# Substitutions in a nanobody against a CENP-V/GFA domain-containing protein

The target was a CENP-V/GFA domain-containing protein from leotiomyceta.

Target sequence: MGLTGGCQCGAIRYSANVETGTKAICHCNPCQKRTTSAFSSNLIIPRNAFKVTKGDPRTYPHLGDSGKLYHHNFCGNCGTEVFGVPEAAPEVLSIKVGSLDSQCRNIGPMHAELFVGNRVNYVQPLEGLKQYDGMLPL

Starting nanobody, numbered sequentially: QVQLQESGGGLVQAGGSLRLSCAASGSISSPNVMTWYRQAPGKQREWVATMMSELLIDYASSVEGRFTLSRDNAKNTVYLQMNSLKPEDTAVYYCNLEQGTSDYWGQGTQVTVSS

The predicted pose of the binder on its target:
Amino acid sequence: MGLTGGCQCGAIRYSANVETGTKAICHCNPCQKRTTSAFSSNLIIPRNAFKVTKGDPRTYPHLGDSGKLYHHNFCGNCGTEVFGVPEAAPEVLSIKVGSLDSQCRNIGPMHAELFVGNRVNYVQPLEGLKQYDGMLPL
Amino acid sequence: QVQLQESGGGLVQAGGSLRLSCAASGSISSPNVMTWYRQAPGKQREWVATMMSELLIDYASSVEGRFTLSRDNAKNTVYLQMNSLKPEDTAVYYCNLEQGTSDYWGQGTQVTVSS
Repeated sequence: MGLTGGCQCGAIRYSANVETGTKAICHCNPCQKRTTSAFSSNLIIPRNAFKVTKGDPRTYPHLGDSGKLYHHNFCGNCGTEVFGVPEAAPEVLSIKVGSLDSQCRNIGPMHAELFVGNRVNYVQPLEGLKQYDGMLPL
Repeated sequence: QVQLQESGGGLVQAGGSLRLSCAASGSISSPNVMTWYRQAPGKQREWVATMMSELLIDYASSVEGRFTLSRDNAKNTVYLQMNSLKPEDTAVYYCNLEQGTSDYWGQGTQVTVSS
């Protein structure tokens, strides 16, 4: 009943003891740089529901808007980012939706778009989503 | 240090209702994440619902529409209102609290739904 995922090459695997969580698209500059795309797609869950079941992700920290680090976790072999860990809210963990196994990837409708001032001009706001200039209010 | 105490479990007939409470005592901070899990005999622990905030609440598909999370911050208590109970809801229900990097569990409360 939980979620599973991993990196493209199979060296990193994980599971999560939830069916879903808080869903957000993030347009911030670090997300655009990191994904080399228009935005990141995130499934935010309780941190203690998540477990790496195979392999050891590499980490890359960046300084977030809060002044605290955000730790990106990725596969050192294939480069796939699998999850992020914010020091500003260490109770949660953000699964990168593209790293979910395909049967888990359809997580339902998104709740919100974040950092919408950074949205690229070829992507339109998704209808019905809450639009935030910054992070989710927790 | 935080201590959690679940209460409100019991025996109820199918179709009935119960309200579980998870009372937290000690040094409670915000933000925090409250999750209910349940475990039936011989089965793995199953996620039921998570409250990241009063506006960010998610439910397992098996309980969505029937169970409702709410919180009384003055009492540091989270409630799980369980309606339209089914025999499949029979389990020990556990609450979990995460704040900062700390993780706390209650001892559980038994819910038994008879047909």

All structures, and all gains, losses and unchanged outcomes, were computed rather than measured.

## Variant 1

Binder asparagine 32 was changed to isoleucine and threonine 101 to histidine. Asn32 had grazed target Glu91, while Thr101 rested against target Pro90. The pair was predicted to make the nanobody bind about as well as before, and the starting design was retained. Both new residues kept these contacts, suggesting that neither contact depended on the original side chain.

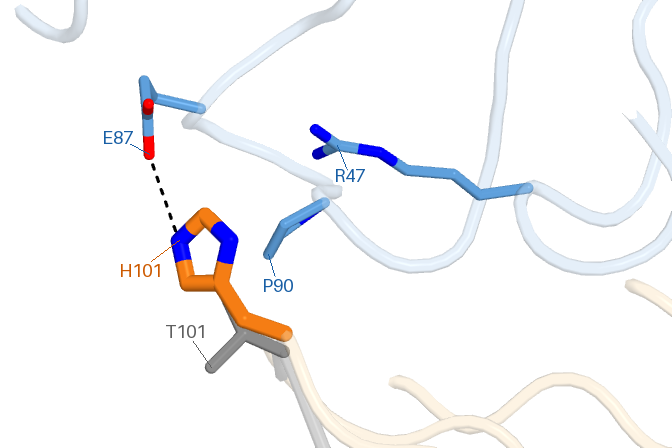
Threonine 101 to histidine near target Arg47, Glu87 and Pro90, with the old side chain gray, the new one orange and target residues blue. Here and below, any dashes link polar atoms that lie close in one sampled model; the text goes by what most predictions agree on, which may be fewer bonds.

## Variant 2

In CDR2, leucine 56 and aspartate 58 were both changed to isoleucine. Leu56 had contacted target Thr22, while Asp58 lay against target Gly21 and hydrogen-bonded to the Thr22 backbone. Compared with the best design so far, the pair was predicted to reduce affinity and was dropped. No reliable binding arrangement emerged, and the two effects could not be separated.

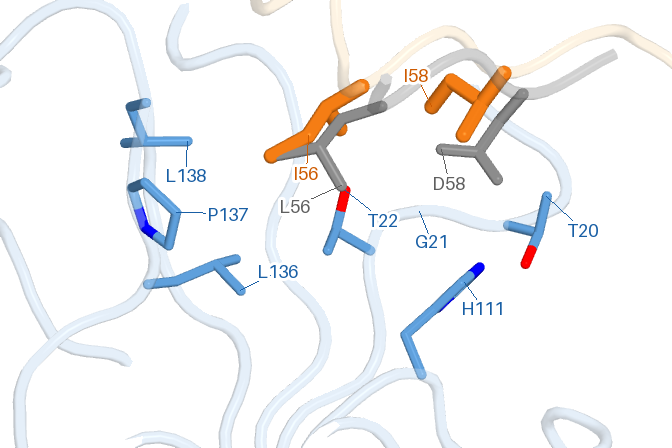
Leucine 56 and aspartate 58 to isoleucine, near target Gly21, Thr22 and Leu136.

## Variant 3

Proline 31 in CDR1, which had only brushed target Glu91, was changed to tyrosine. This variant was expected to bind far more weakly and was set aside. It could not be placed confidently on the target. So marginal a contact did not explain the loss, although proline's rigid ring may have shaped the loop.

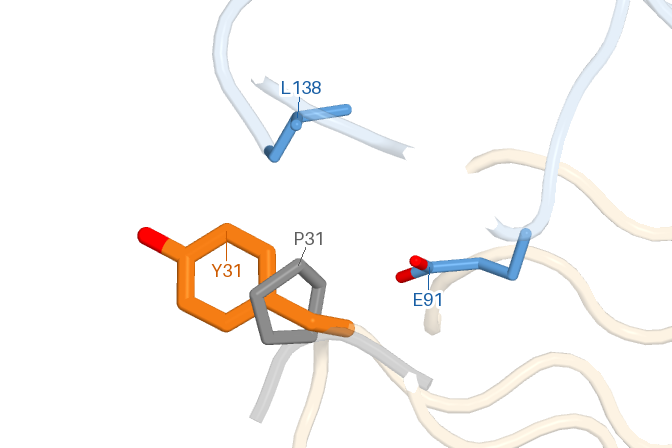
Proline 31 to tyrosine, near target Glu91 and Leu138.

## Variant 4

Binder proline 31 was changed to serine and glutamate 98 to arginine. Pro31 had grazed target Glu91, while Glu98 contacted target Asn48 and Glu91 and hydrogen-bonded to the Asn48 backbone. Together, the substitutions were a large predicted setback and were not kept. The complex was poorly defined, perhaps because CDR1 loosened or the long, positive arginine fitted badly.

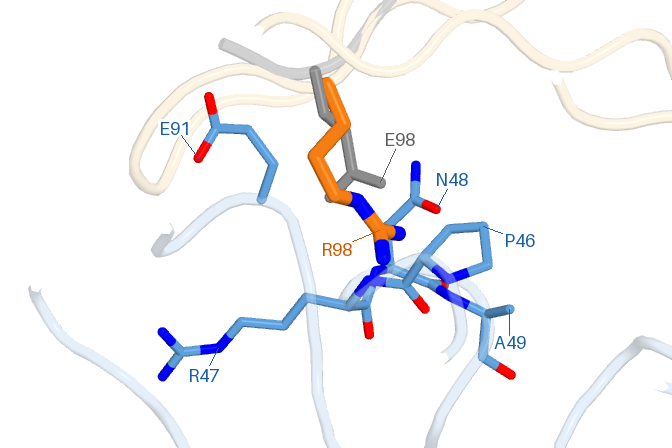
Glutamate 98 to arginine, overlaid on the earlier design's pose, near target Pro46, Asn48 and Glu91.

## Variant 5

Glycine 100 in CDR3, whose backbone had hydrogen-bonded to target Glu91, was changed to leucine. This made the nanobody bind far worse in the prediction, so glycine stayed. No dependable contacts could be assigned. Glycine permits backbone angles that other residues resist, and the loop may have needed that freedom to reach Glu91.

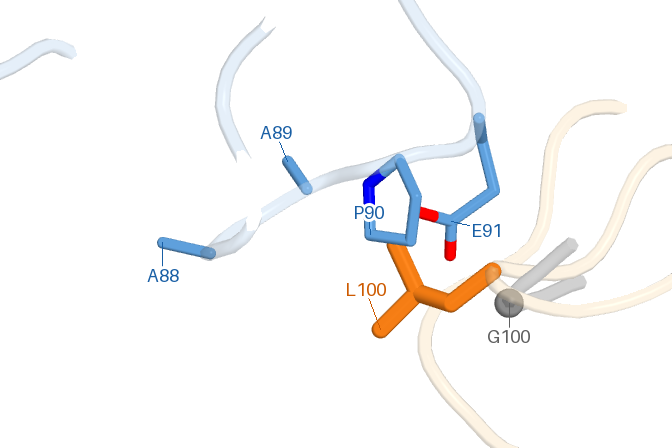
Glycine 100 to leucine, overlaid on the earlier design's pose, near target Pro90 and Glu91.

## Variant 6

Binder tyrosine 59 was changed to arginine and threonine 101 to aspartate. Tyr59 had skimmed target Thr20, and Thr101 lay against target Pro90. The pair was predicted to reduce affinity sharply and was discarded. Its placement was uncertain. Aspartate may have been repelled by nearby target Glu91, but losing the tyrosine could also have been responsible.

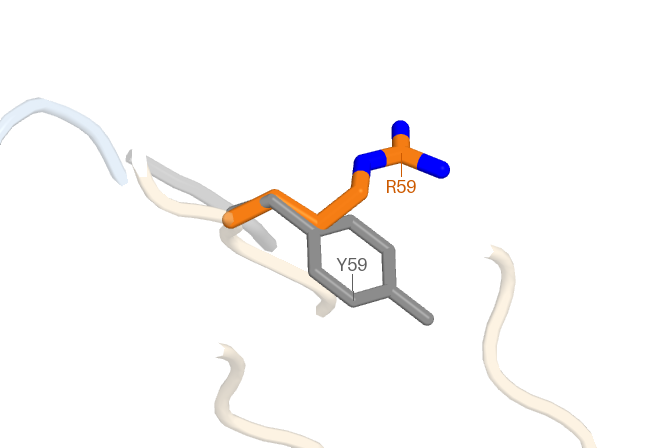
Tyrosine 59 to arginine, with no target residue close enough to be drawn.

## Variant 7

Binder aspartate 58, which had contacted target Gly21 and hydrogen-bonded to the Thr22 backbone, was changed to valine. The variant was expected to bind on par with the best design so far, which remained unchanged. Val58 lost the hydrogen bond but sat against target Thr20 and Gly21, suggesting that the bond was dispensable or offset by packing.

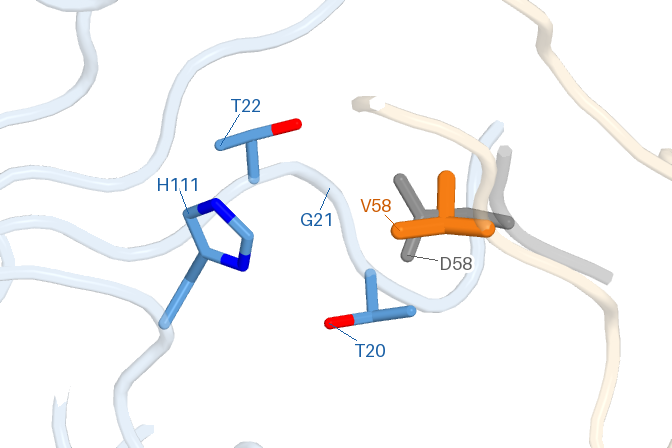
Aspartate 58 to valine, near target Thr20, Gly21 and Thr22.

## Variant 8

Threonine 50 in CDR2, which had rested on target Pro46, was changed to phenylalanine. The substitution was a large setback for modelled binding and was rejected. No convincing complex formed, possibly because the aromatic ring was too large for the space beside Pro46.

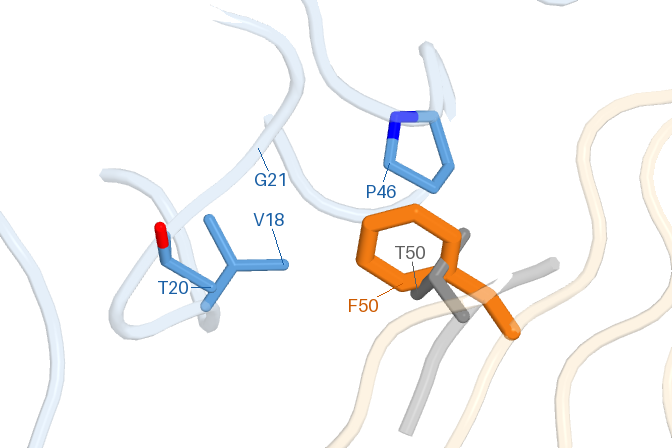
Threonine 50 to phenylalanine, near target Val18, Thr20, Gly21 and Pro46.

## Variant 9

Aspartate 103 in CDR3, a hydrogen-bond partner of target Asn48, was changed to isoleucine. This was predicted to make the nanobody bind worse, and aspartate was retained. The new contacts were uncertain, but isoleucine's side chain cannot form hydrogen bonds, which plausibly explained the decline.

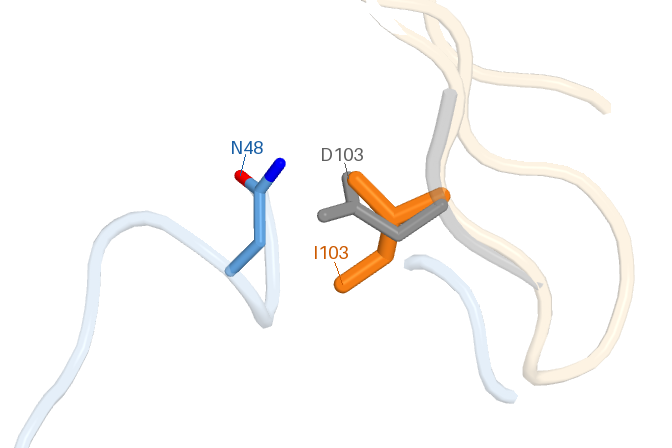
Aspartate 103 to isoleucine, near target Asn48.

## Variant 10

Binder threonine 50, seated against target Pro46, was changed to serine. The substitution was predicted to reduce affinity and was not adopted. Ser50 scarcely reached Pro46, although binder Tyr37 gained a hydrogen bond to target Asn48. Threonine's methyl group probably supplied useful packing against the proline ring.

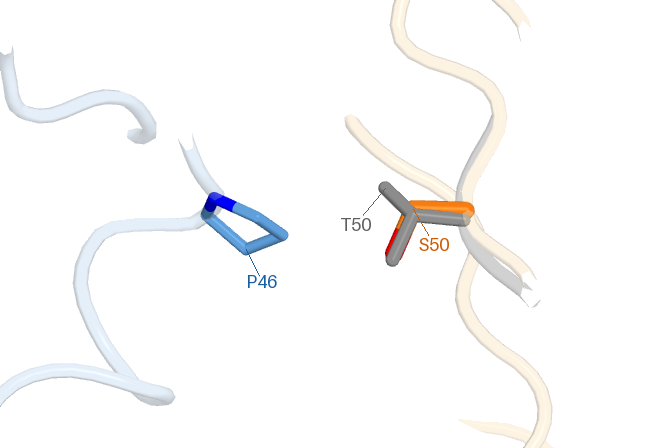
Threonine 50 to serine, near target Pro46.

## Variant 11

Binder glutamate 98 was changed to tyrosine. Glu98 had touched target Asn48 and Glu91 and hydrogen-bonded to the Asn48 backbone. The variant was expected to bind more strongly and became the best design so far. Tyr98 contacted both residues without the hydrogen bond, and binder Met52 gained contact with target Pro46. Removing a negative charge beside Glu91 may have relieved repulsion.

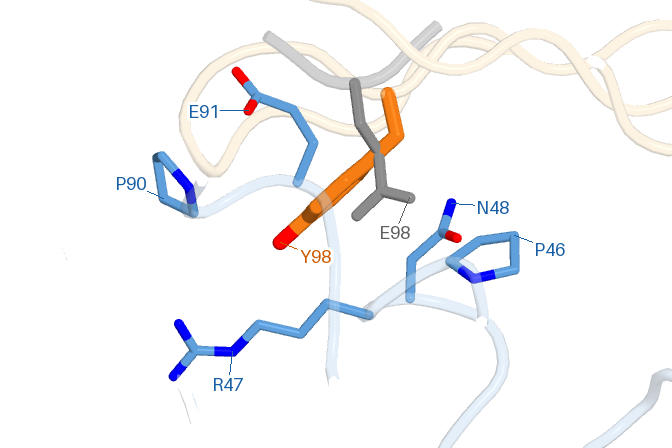
Glutamate 98 to tyrosine, near target Pro46, Asn48 and Glu91.

## Variant 12

Binder methionine 52 was changed to tyrosine and tyrosine 98 to lysine. Met52 had nestled against target Ile44, Ile45, Pro46 and Val92, while Tyr98 met target Asn48 and Glu91. The pair was a major predicted setback and was not carried forward. The binding geometry was unresolved. A rigid ring may have fitted the hydrophobic patch less well than flexible methionine, though lysine could also have contributed.

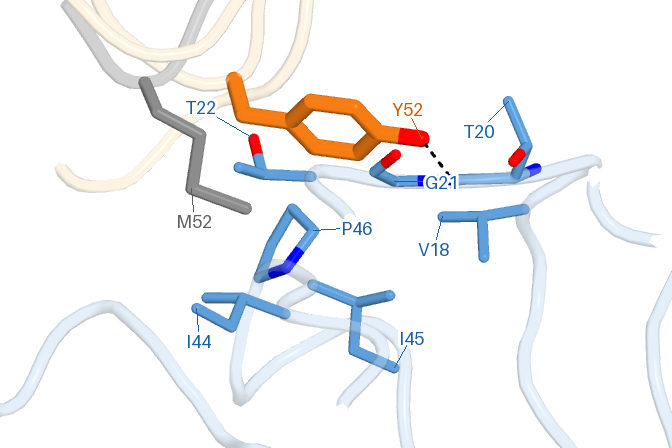
Methionine 52 to tyrosine, near target Ile44, Ile45 and Pro46.

## Variant 13

Binder threonine 50 was changed to leucine and glycine 100 to serine. Thr50 had contacted target Pro46, and the Gly100 backbone had hydrogen-bonded to target Glu91. These substitutions made computed binding far worse, and neither was kept. No trustworthy arrangement was found. Both added bulk where larger residues had already fared badly, so either could have been responsible.

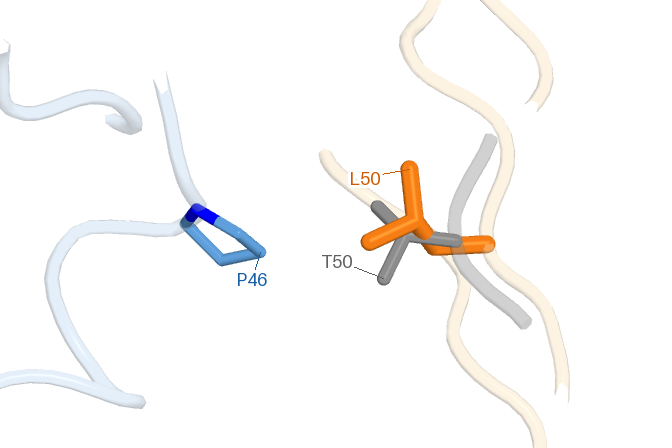
Threonine 50 to leucine, overlaid on the earlier design's pose, near target Pro46.

## Variant 14

Valine 33 in CDR1, which had lain against target Pro46 and Glu91, was changed to proline. This was predicted to reduce affinity greatly, so valine stayed. The nanobody could not be positioned reliably. Proline restricts the backbone and removes its amide hydrogen, which may have distorted this part of the binding surface.

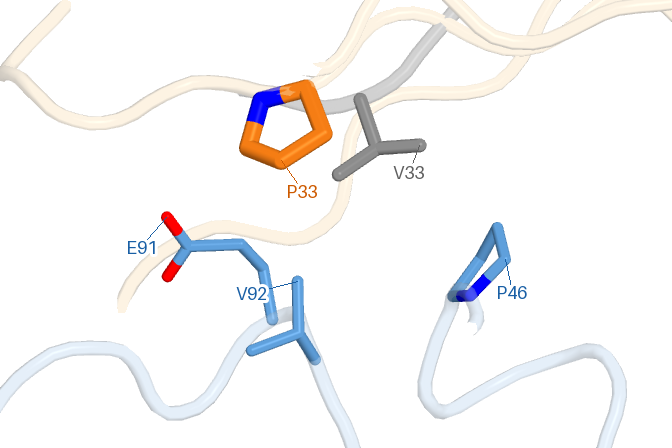
Valine 33 to proline, near target Pro46, Glu91 and Val92.

## Variant 15

Binder aspartate 58 was changed to serine and tyrosine 98 to leucine. In the best design so far, Asp58 had touched target Gly21, hydrogen-bonded to the Thr22 backbone and formed a salt bridge with target Lys23. Tyr98 had contacted target Asn48 and Glu91. The variant was expected to bind far more strongly, and both substitutions were carried forward.

Ser58 kept only the Gly21 contact, whereas Leu98 reached target Pro46 as well as Asn48 and Glu91. Binder Thr101 regained contact with target Pro90, and binder Met52 lost contact with Pro46. Leucine may have fitted the proline ring better than tyrosine did, but neither substitution was tested alone.

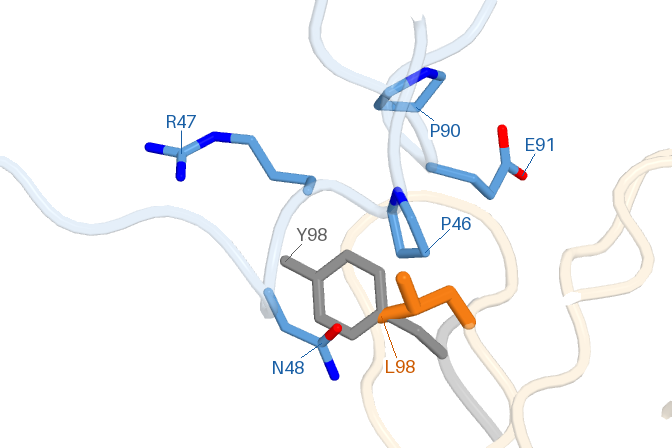
Tyrosine 98 to leucine, near target Pro46, Asn48 and Glu91.

## Variant 16

Binder valine 33, still against target Pro46 and Glu91, was changed to arginine. The substitution was a severe setback for predicted binding and was discarded. No well-defined complex resulted. Although arginine could in principle pair with Glu91, the site probably favored a compact, nonpolar side chain.

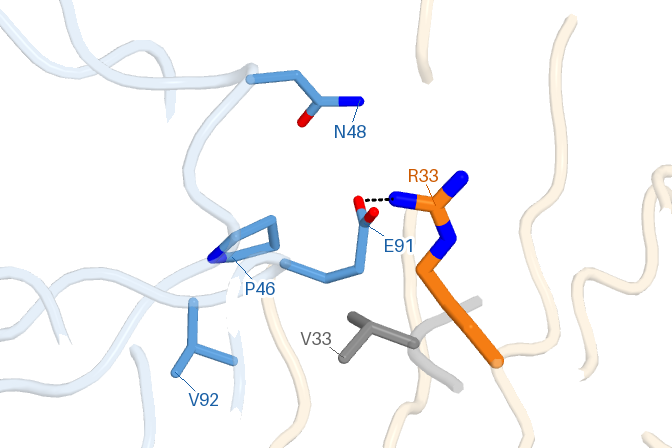
Valine 33 to arginine, near target Pro46, Asn48, Glu91 and Val92.

## Final design and target preferences

Variant 15 was the best overall, differing from the start by aspartate 58 to serine and glutamate 98 to leucine. It was predicted to bind far better than the starting nanobody, with a confidently modelled interface.

Final sequence: QVQLQESGGGLVQAGGSLRLSCAASGSISSPNVMTWYRQAPGKQREWVATMMSELLISYASSVEGRFTLSRDNAKNTVYLQMNSLKPEDTAVYYCNLLQGTSDYWGQGTQVTVSS

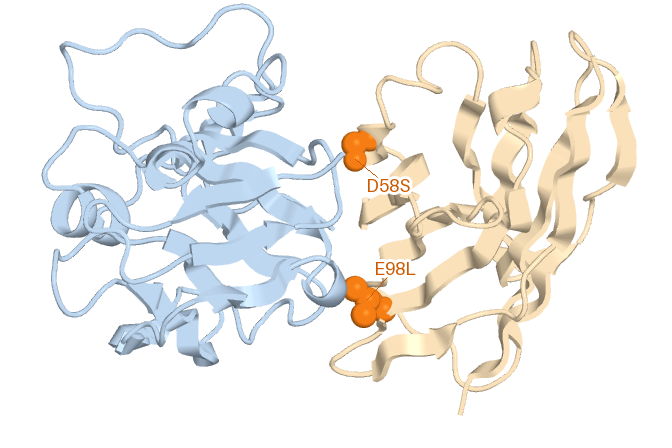
The final complex, with the target pale blue, the binder pale orange and the substituted Ser58 and Leu98 side chains as orange spheres.

The predictions favored moderately sized, largely nonpolar side chains around target Pro46, supplied by binder Val33, Thr50 and Leu98. Position 50 appeared tightly constrained, since both serine and phenylalanine fared worse. Nearby, binder Met52 covered target Ile44, Ile45 and Val92. The predictions also favored glycine at binder position 100, with its backbone bonded to target Glu91, and a hydrogen-bond partner for target Asn48 at position 103.

Binder Trp47 lay along target Val18 to Thr20, while binder Ser61 and Asn96 hydrogen-bonded to target Glu19 and Asn48, respectively, although none of these was varied. Position 58 did not appear to need its charge, and position 101 accepted histidine in a paired substitution.

The predictions argued against bulky residues at binder positions 50 and 100, proline or arginine at 33, tyrosine at 31 and isoleucine at 103. Positive residues at 98 also fared poorly, though only ever tested alongside other substitutions, and the favored designs carried an uncharged, hydrophobic side chain there.